# Fitting a minibinder to a charged nuclease surface

How can a small protein grip a surface crowded with lysines, arginines, histidines and carboxylates? Water already solvates these groups well, so a binder must replace the hydrogen bonds it displaces while finding nonpolar surface to cover. The site considered here belongs to an HNH/Endo VII superfamily nuclease toxins domain-containing protein from Bacillales.

Target sequence: MKDATLHMTKKIEGEAIDRIPKSSNSSIKGTGKAKFSTNNLPKDPKELINNGWKDVTPEGMAKNTNSREFIDPETGMKVRFDPGKPGANGFEGKDHYHVYNPNSTGKRDYYLDVNGNPVPKGSKASHIEP

Starting binder sequence: MSEKVREKLDEFLEALQNGNNPPHKYDIVVDSLENDELKEFYEAFPEAVKHINIDPAMVDYFRYQLEEDLEQ

This is the structural model for those sequences.
């Protein structure tokens, strides 16, 4: 993943979030963790949070858009959720995900499709409807 | 600046100004432009955004995205 975003993932020493909860009223998930993949993403992105993923949405994006970014601290899988705009055509009008390719070399292999294959930024296959 | 780049820049500025899913629109713009066209887009972007009311954090986010996409 690129670190170019102004509101990047915080560099927290030791990446302690994955199973070392800070105990001041922190919630421990009461259910088993669902495993998500390119072909098994939830319709509601809150399910990612409920299963231990972290919101890593850049500040500008969080303040000015409804798009959100999430990362699974256990696997490093990272996604952006773009909610559909009612009335818009094509994918702009549909809730969809983009899955970041951890082995990306640039814009031509930036995302993964539903089968986990690298696809270009902007390609139809990079839009994964839950 | 070529006509194609101007059209794509206007489309993206509209998305930014109106909050119409800018990360989605950005990806489409990048896919539609050759590397030399994307460079024209990048070079025009700072001046173009001065004419819309947009959070500087959004400008910085997409400027960094453009820089990365130009580097490949």

The 72-residue binder meets the target mainly through its second and fourth helices. All structures, and all judgments of whether binding rises, falls or holds, are computed rather than measured. Mutated positions always belong to the binder.

## 1. A57T/E68W

Q: If the starting design acquires A57T/E68W, which way does binding move?

A: Downward, by prediction. In helix 4, Thr57 rests against target Glu59, and Trp68 against target Gly106 and Tyr110, where their predecessors make only glancing contacts. However, binder Asp55 loses its hydrogen bond and packing with target Asn64, which may outweigh those gains.

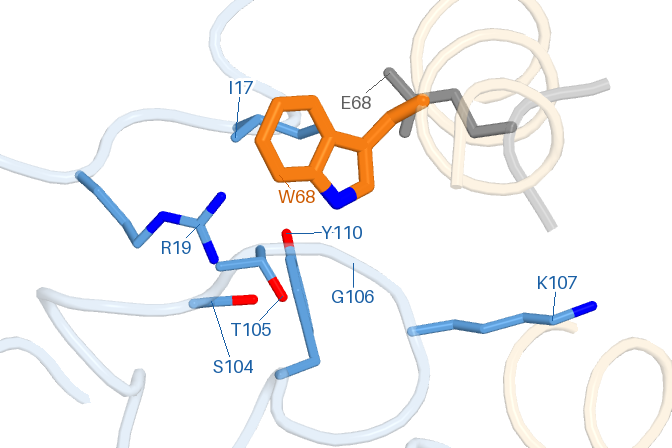
E68W, with the old side chain gray, the new one orange, and target residues including Gly106, Lys107 and Tyr110 blue. Each close-up shows one of several predicted models, with close polar atoms joined by dashes; a bond that most other predictions lack is treated as absent in the text.

## 2. P23H/Y64M

Q: Is P23H/Y64M harmful or helpful?

A: Very harmful, the prediction suggests. Pro23 in helix 2 nestles against target Met61 and Arg80, while Tyr64 in helix 4 only grazes target Ala4. The variant cannot be placed reliably. Histidine may fit poorly in proline's compact space, but neither mutation is tested alone.

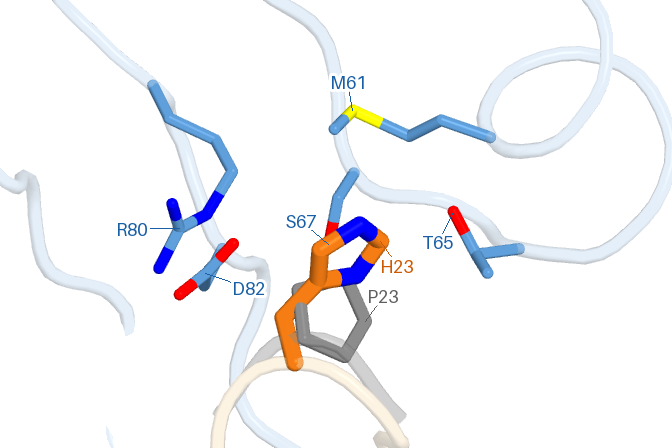
P23H beside target Met61, Ser67 and Arg80.

## 3. Q65R

Q: How does Q65R alter the interaction between binder and target?

A: The predicted interaction is greatly diminished. Gln65 in helix 4 hydrogen-bonds to target Lys121, and with arginine no dependable binding arrangement emerges. A plausible cause is the exchange of a hydrogen-bond acceptor for a positive charge beside that lysine.

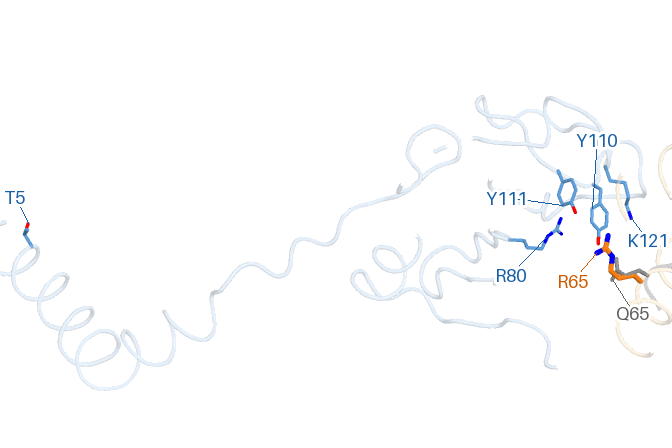
Q65R near target Tyr110, Tyr111 and Lys121.

## 4. N20E/P23A

Q: Does N20E/P23A give better affinity than the best design so far has?

A: No, predicted affinity is about equal. In a loop, Glu20 turns a hydrogen bond with target Lys85 into a salt bridge, but approaches the like-charged target Glu92. Ala23 keeps proline's contact with target Arg80 and loses Met61. Gains and costs may cancel, and the starting design stays.

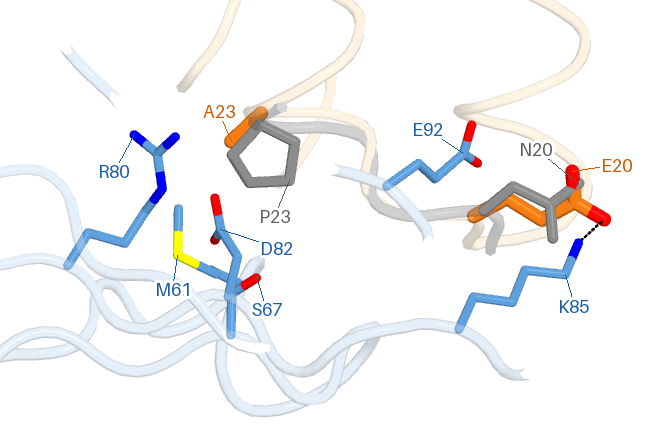
N20E/P23A with target Met61, Arg80, Lys85 and Glu92.

## 5. N35K/Y64E

Q: Does N35K/Y64E disrupt association with the target?

A: Yes, modelled association is severely disrupted. Asn35 in helix 3 hydrogen-bonds to target Lys107, which a lysine would probably repel. Neither new side chain holds a contact. Elsewhere, backbone bonding to target Lys107 moves from binder Asp69 to Val30 and Leu33, and binder His24 loses packing against target Glu92 and His96.

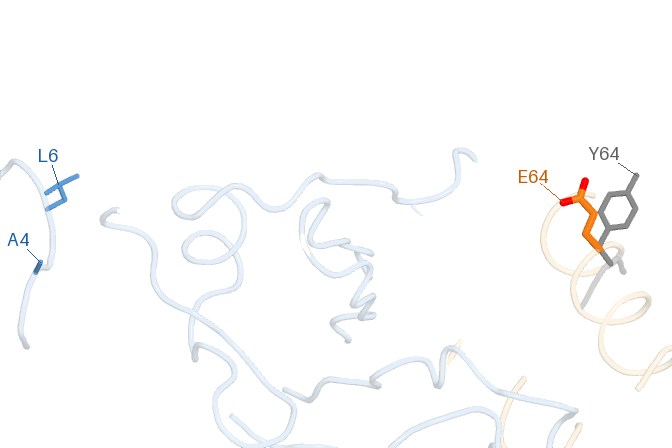
Y64E near target Ala4 and Leu6.

## 6. K25H/D31I

Q: Suppose the best design so far acquires K25H/D31I: where does binding go?

A: Sharply downward, by prediction. In helix 2, His25 gives up lysine's salt bridge to target Glu92, while Ile31 loses aspartate's packing against target Gly122 and merely brushes its neighbours. Binder Pro23 and His24 also shed contacts, suggesting that the helix sits less snugly.

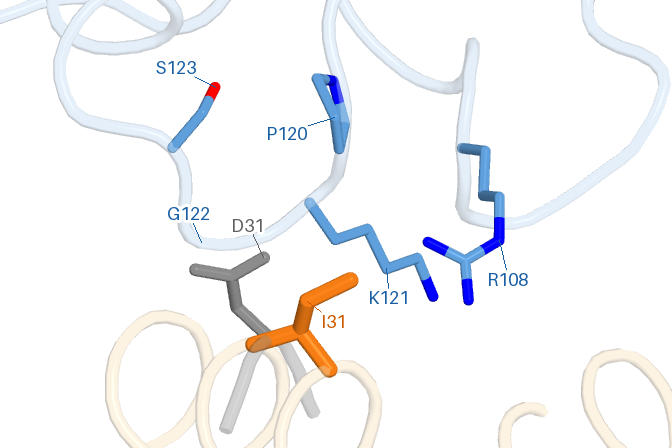
D31I beside target Arg108, Pro120, Lys121 and Gly122.

## 7. V30L/Q65N

Q: Does V30L/Q65N help or harm?

A: It is expected to harm binding badly. Val30 in helix 2 lies against target Lys107 and Lys121, and Gln65 hydrogen-bonds to the latter. Leucine might crowd the lysines, or the shorter asparagine might fail to reach, but the variant yields no trustworthy complex to settle this.

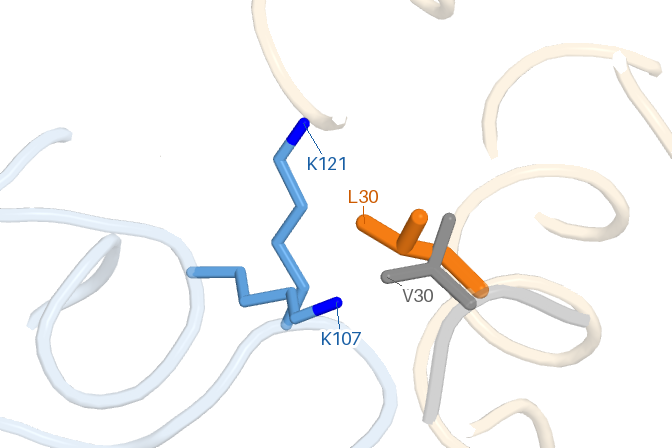
V30L with target Lys107 and Lys121.

## 8. H24N

Q: What does H24N do to the interaction?

A: The computed interaction is enhanced. His24 in helix 2 contacts target Phe91, Glu92, His96 and His127, hydrogen-bonding to the last. Asn24 forgoes that packing but hydrogen-bonds to both target His98 and His127, and binder Asn21 settles against target Asp82. This polar pocket seems to value well-placed hydrogen bonds over bulk. H24N is carried forward.

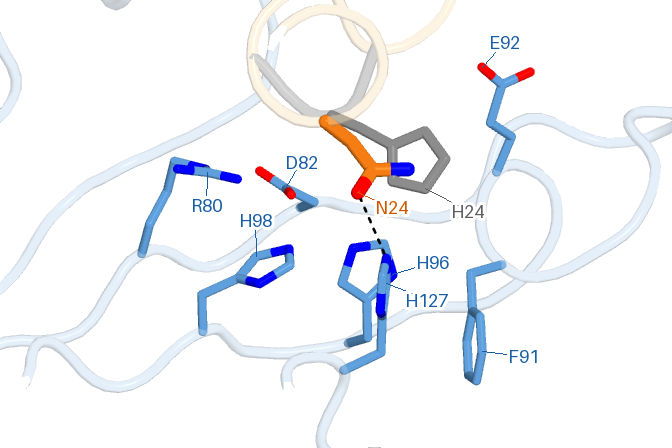
H24N among target Phe91, His96, His98 and His127.

## 9. L38E

Q: Does L38E improve affinity over the best design so far?

A: No, predicted affinity is far poorer. Leu38 in helix 3 scarcely reaches target Lys107, and the variant has no reliable docked position, so contacts explain little. Perhaps leucine supports the binder's own helical packing, which a charge would upset.

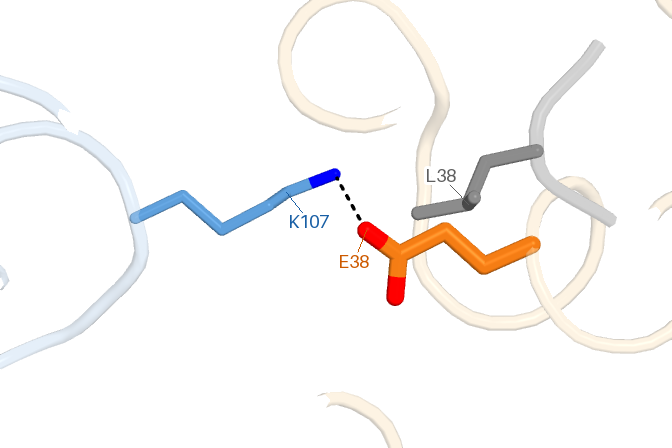
L38E near target Lys107.

## 10. E7K/N21G

Q: Is association disrupted by E7K/N21G?

A: No, predicted association is promoted, and both mutations are kept. Position 7 in helix 1 has no lasting target contact before or after. In the loop, Gly21 loses asparagine's packing against target Asp82 and its hydrogen bond to the target Pro83 backbone. The contacts do not explain the gain, though glycine may ease the turn into helix 2.

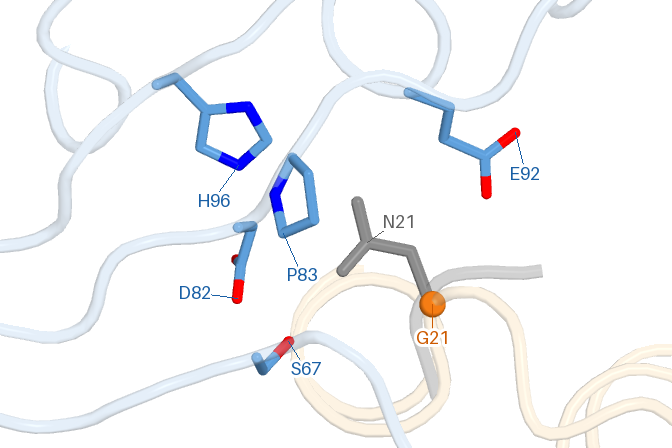
N21G beside target Asp82 and Pro83.

## 11. N24S

Q: If the best design so far takes on N24S, which way does binding move?

A: Downward, the modelling indicates. The hydrogen bonds from Asn24 to target His98 and His127 disappear, and Ser24 only skims target Arg80, Asp82, Glu92 and His96. Serine is polar but probably too short to bridge the histidines.

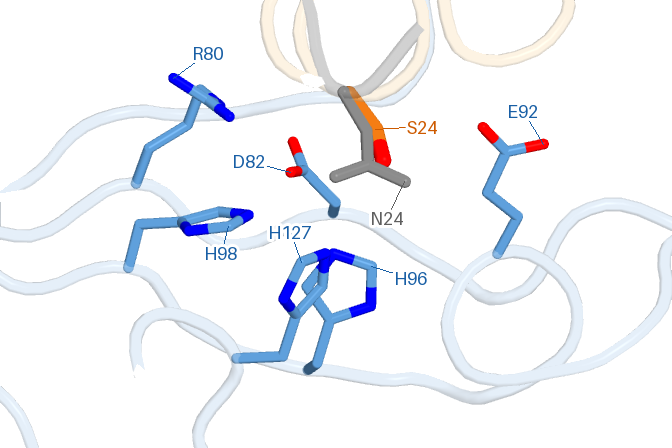
N24S among target His96, His98 and His127.

## 12. N35Y/A57L

Q: Is N35Y/A57L harmful or helpful?

A: Very harmful, as computed. Tyr35 loses asparagine's hydrogen bond to target Lys107 and finds no replacement. Leu57 gains packing against target Glu59 and Gly60, but binder Tyr61 parts from target Pro58. As in variant 1, enlarging position 57 accompanies a lost contact nearby, although either mutation could be responsible.

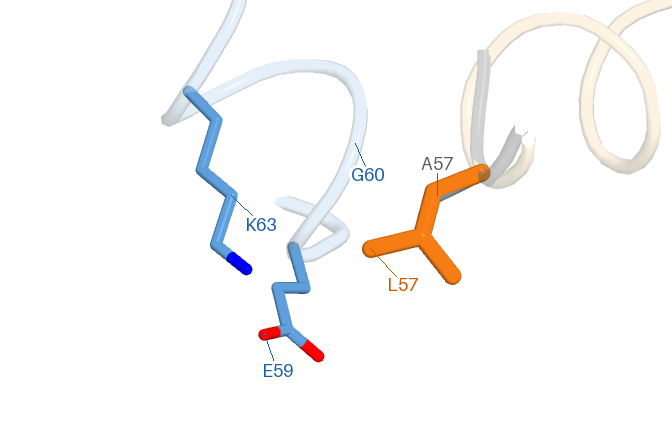
A57L beside target Glu59, Gly60 and Lys63.

## 13. K25M/D27I

Q: How does K25M/D27I change the interaction?

A: The modelled interaction is greatly diminished, with no credible placement of the binder. Lys25 forms a salt bridge with target Glu92, while Asp27, also in helix 2, pairs with target Arg80 and hydrogen-bonds to target Tyr111. Nonpolar replacements can make none of these bonds and would presumably leave the target's charges uncompensated.

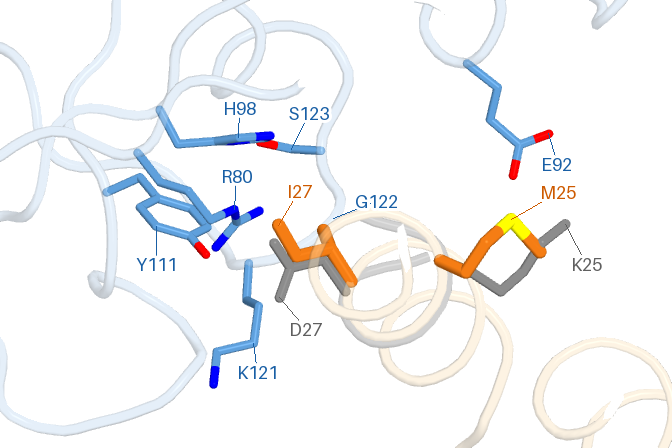
K25M/D27I, overlaid on the earlier design's pose, with target Arg80, Glu92 and Tyr111.

## 14. D31T

Q: Does D31T give better affinity than the best design so far has?

A: No, expected affinity is poorer. Asp31 lies against target Gly122, whereas Thr31 leans on target Lys121, which loses its contact with binder Val30. Threonine, like the isoleucine of variant 6, branches near the backbone, a shape that may suit this helical position poorly.

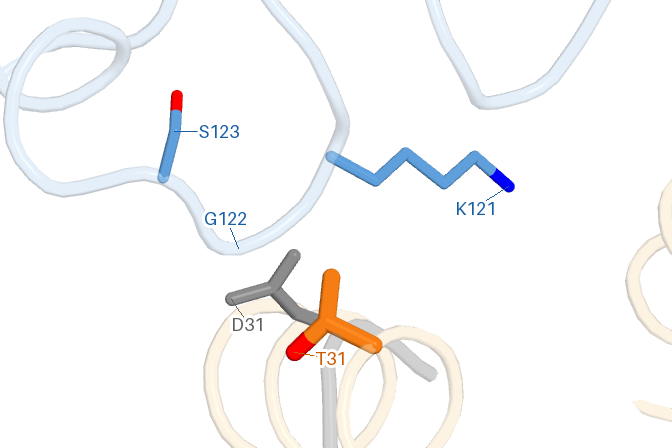
D31T beside target Lys121, Gly122 and Ser123.

## 15. Y64Q/E71W

Q: Does Y64Q/E71W disrupt association?

A: No, computed association is essentially unaffected. Neither tyrosine nor glutamine at position 64 holds a target contact here, and Trp71 loses only glutamate's faint touch on target Lys107. Both helix 4 positions appear peripheral, and the mutations are not kept.

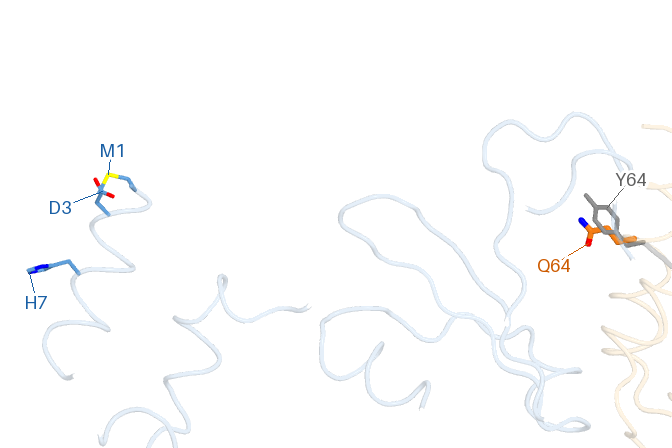
Y64Q with target Met1, Asp3 and His7.

## 16. D31Y/M58L

Q: Were the best design so far to acquire D31Y/M58L, where would binding move?

A: Upward, by prediction, and both mutations are carried forward. Where Asp31 meets only target Gly122, Tyr31 spreads across Pro120, Lys121, Gly122 and Ser123. Leu58 in helix 4 retains methionine's contacts with target Gly60, Asn64 and Thr65. A flat ring plausibly suits the exposed backbone around a glycine, but leucine's share of the gain cannot be separated.

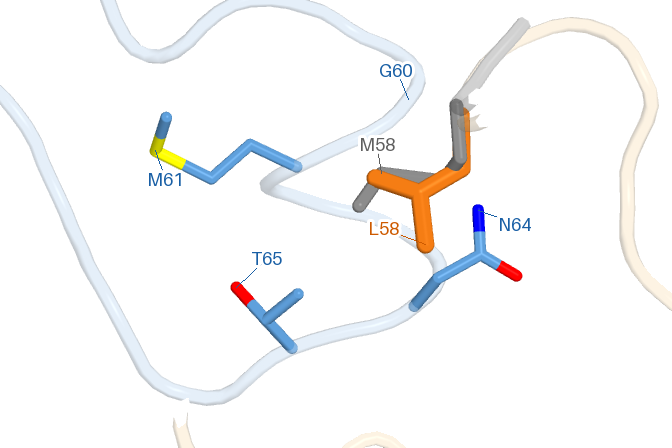
M58L against target Gly60, Met61, Asn64 and Thr65.

## 17. N24E/K25R

Q: Is N24E/K25R helpful or harmful?

A: Neither, the prediction suggests. Glu24 keeps the hydrogen bonds to target His98 and His127 and adds one to His96, but sits near the negative target Asp82. Arg25 preserves the salt bridge to target Glu92 while approaching the positive target Lys85. Repulsion may offset the extra bonding, and the pair is not adopted.

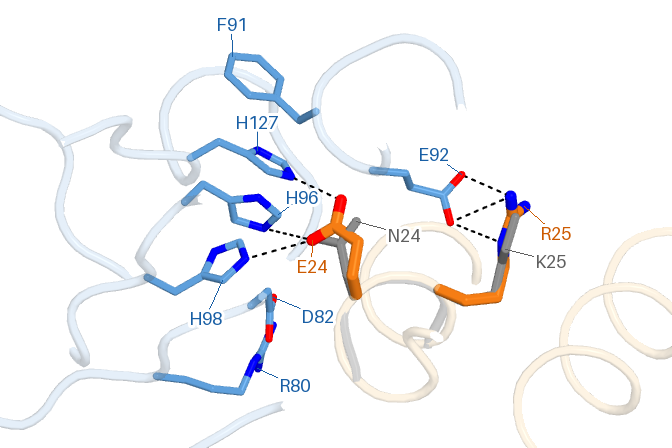
N24E/K25R among target Asp82, Glu92, His96, His98 and His127.

## 18. E34S/Q65E

Q: What effect does E34S/Q65E have on the interaction?

A: The predicted interaction is much diminished. Loop position 34 holds no target contact either way. Gln65 by now only brushes target Tyr110 and Lys121, and Glu65 finds no stable partner. The binder shifts, separating its Leu58 from target Gly60 and its Tyr61 from target Pro58. The local contacts do not reveal why.

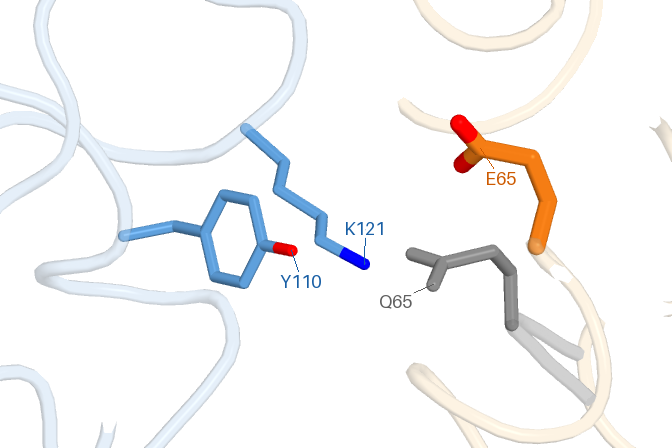
Q65E near target Tyr110 and Lys121.

## 19. N24E/Q65E

Q: Does N24E/Q65E bring better affinity than the best design so far has?

A: No, predicted affinity is about equal, so neither mutation is kept. Glu24 again bonds to target His96, His98 and His127 while lying near Asp82. This time Glu65 forms salt bridges with target Arg19 and Lys121 and a hydrogen bond with Tyr110. Its behaviour apparently depends on the accompanying mutation, and extra polar contacts may only repay the cost of shedding water.

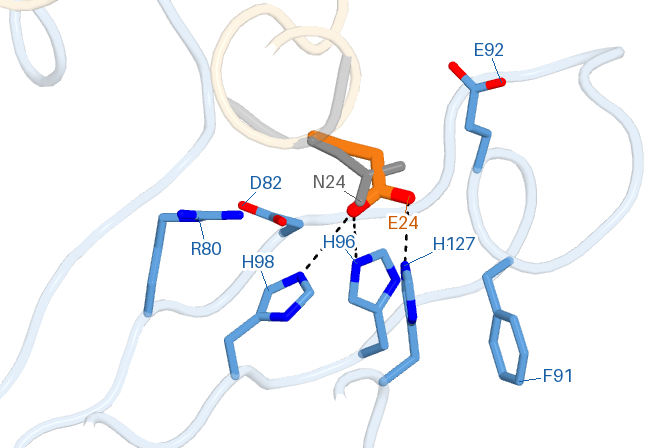
N24E, with the earlier binder overlaid on the new pose, among target Asp82, His96, His98 and His127.

## What this target wants

The best design overall is variant 16, which carries E7K/N21G/H24N/D31Y/M58L. It is predicted to bind far better than the start, through a confidently modelled interface.

Final binder sequence: MSEKVRKKLDEFLEALQNGNGPPNKYDIVVYSLENDELKEFYEAFPEAVKHINIDPALVDYFRYQLEEDLEQ

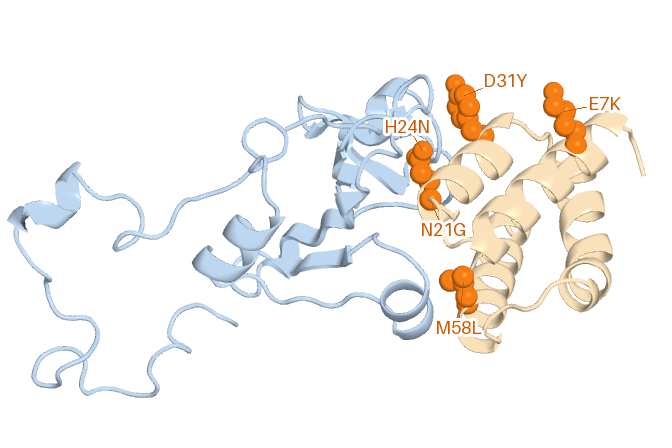
The whole final complex, with the target pale blue, the binder pale orange and the side chains that differ from the start as orange spheres.

The predictions favor a binder whose helix 2 matches the target's polar groups closely. That means an amide at position 24 reaching target His98 and His127, a positive side chain at 25 facing target Glu92, and a carboxylate at 27 meeting target Arg80 and Tyr111. Compact binder residues Pro23 and Val30 supply packing, and Tyr31, gained together with Leu58, covers the target from Pro120 to Ser123. Glycine just before the helix is favored in combination with binder Lys7.

Around this helix, binder Asn35 offers target Lys107 a hydrogen bond, and binder Asp69 engages target Lys107 and Lys121. The binder's Asp55 bonds to target Lys63 and Asn64, while its hydrophobic Leu58 and aromatic Tyr61 cover the target stretch from Pro58 to Thr65.

Single mutations argue against serine at binder position 24, threonine at 31, glutamate at 38 and arginine at 65. Paired mutations warn, less specifically, against removing the helix 2 salt bridges, replacing Asn35, or enlarging positions 23, 30 and 57. Throughout, the predictions disfavor new packing that comes with the loss of neighbouring residues' established contacts.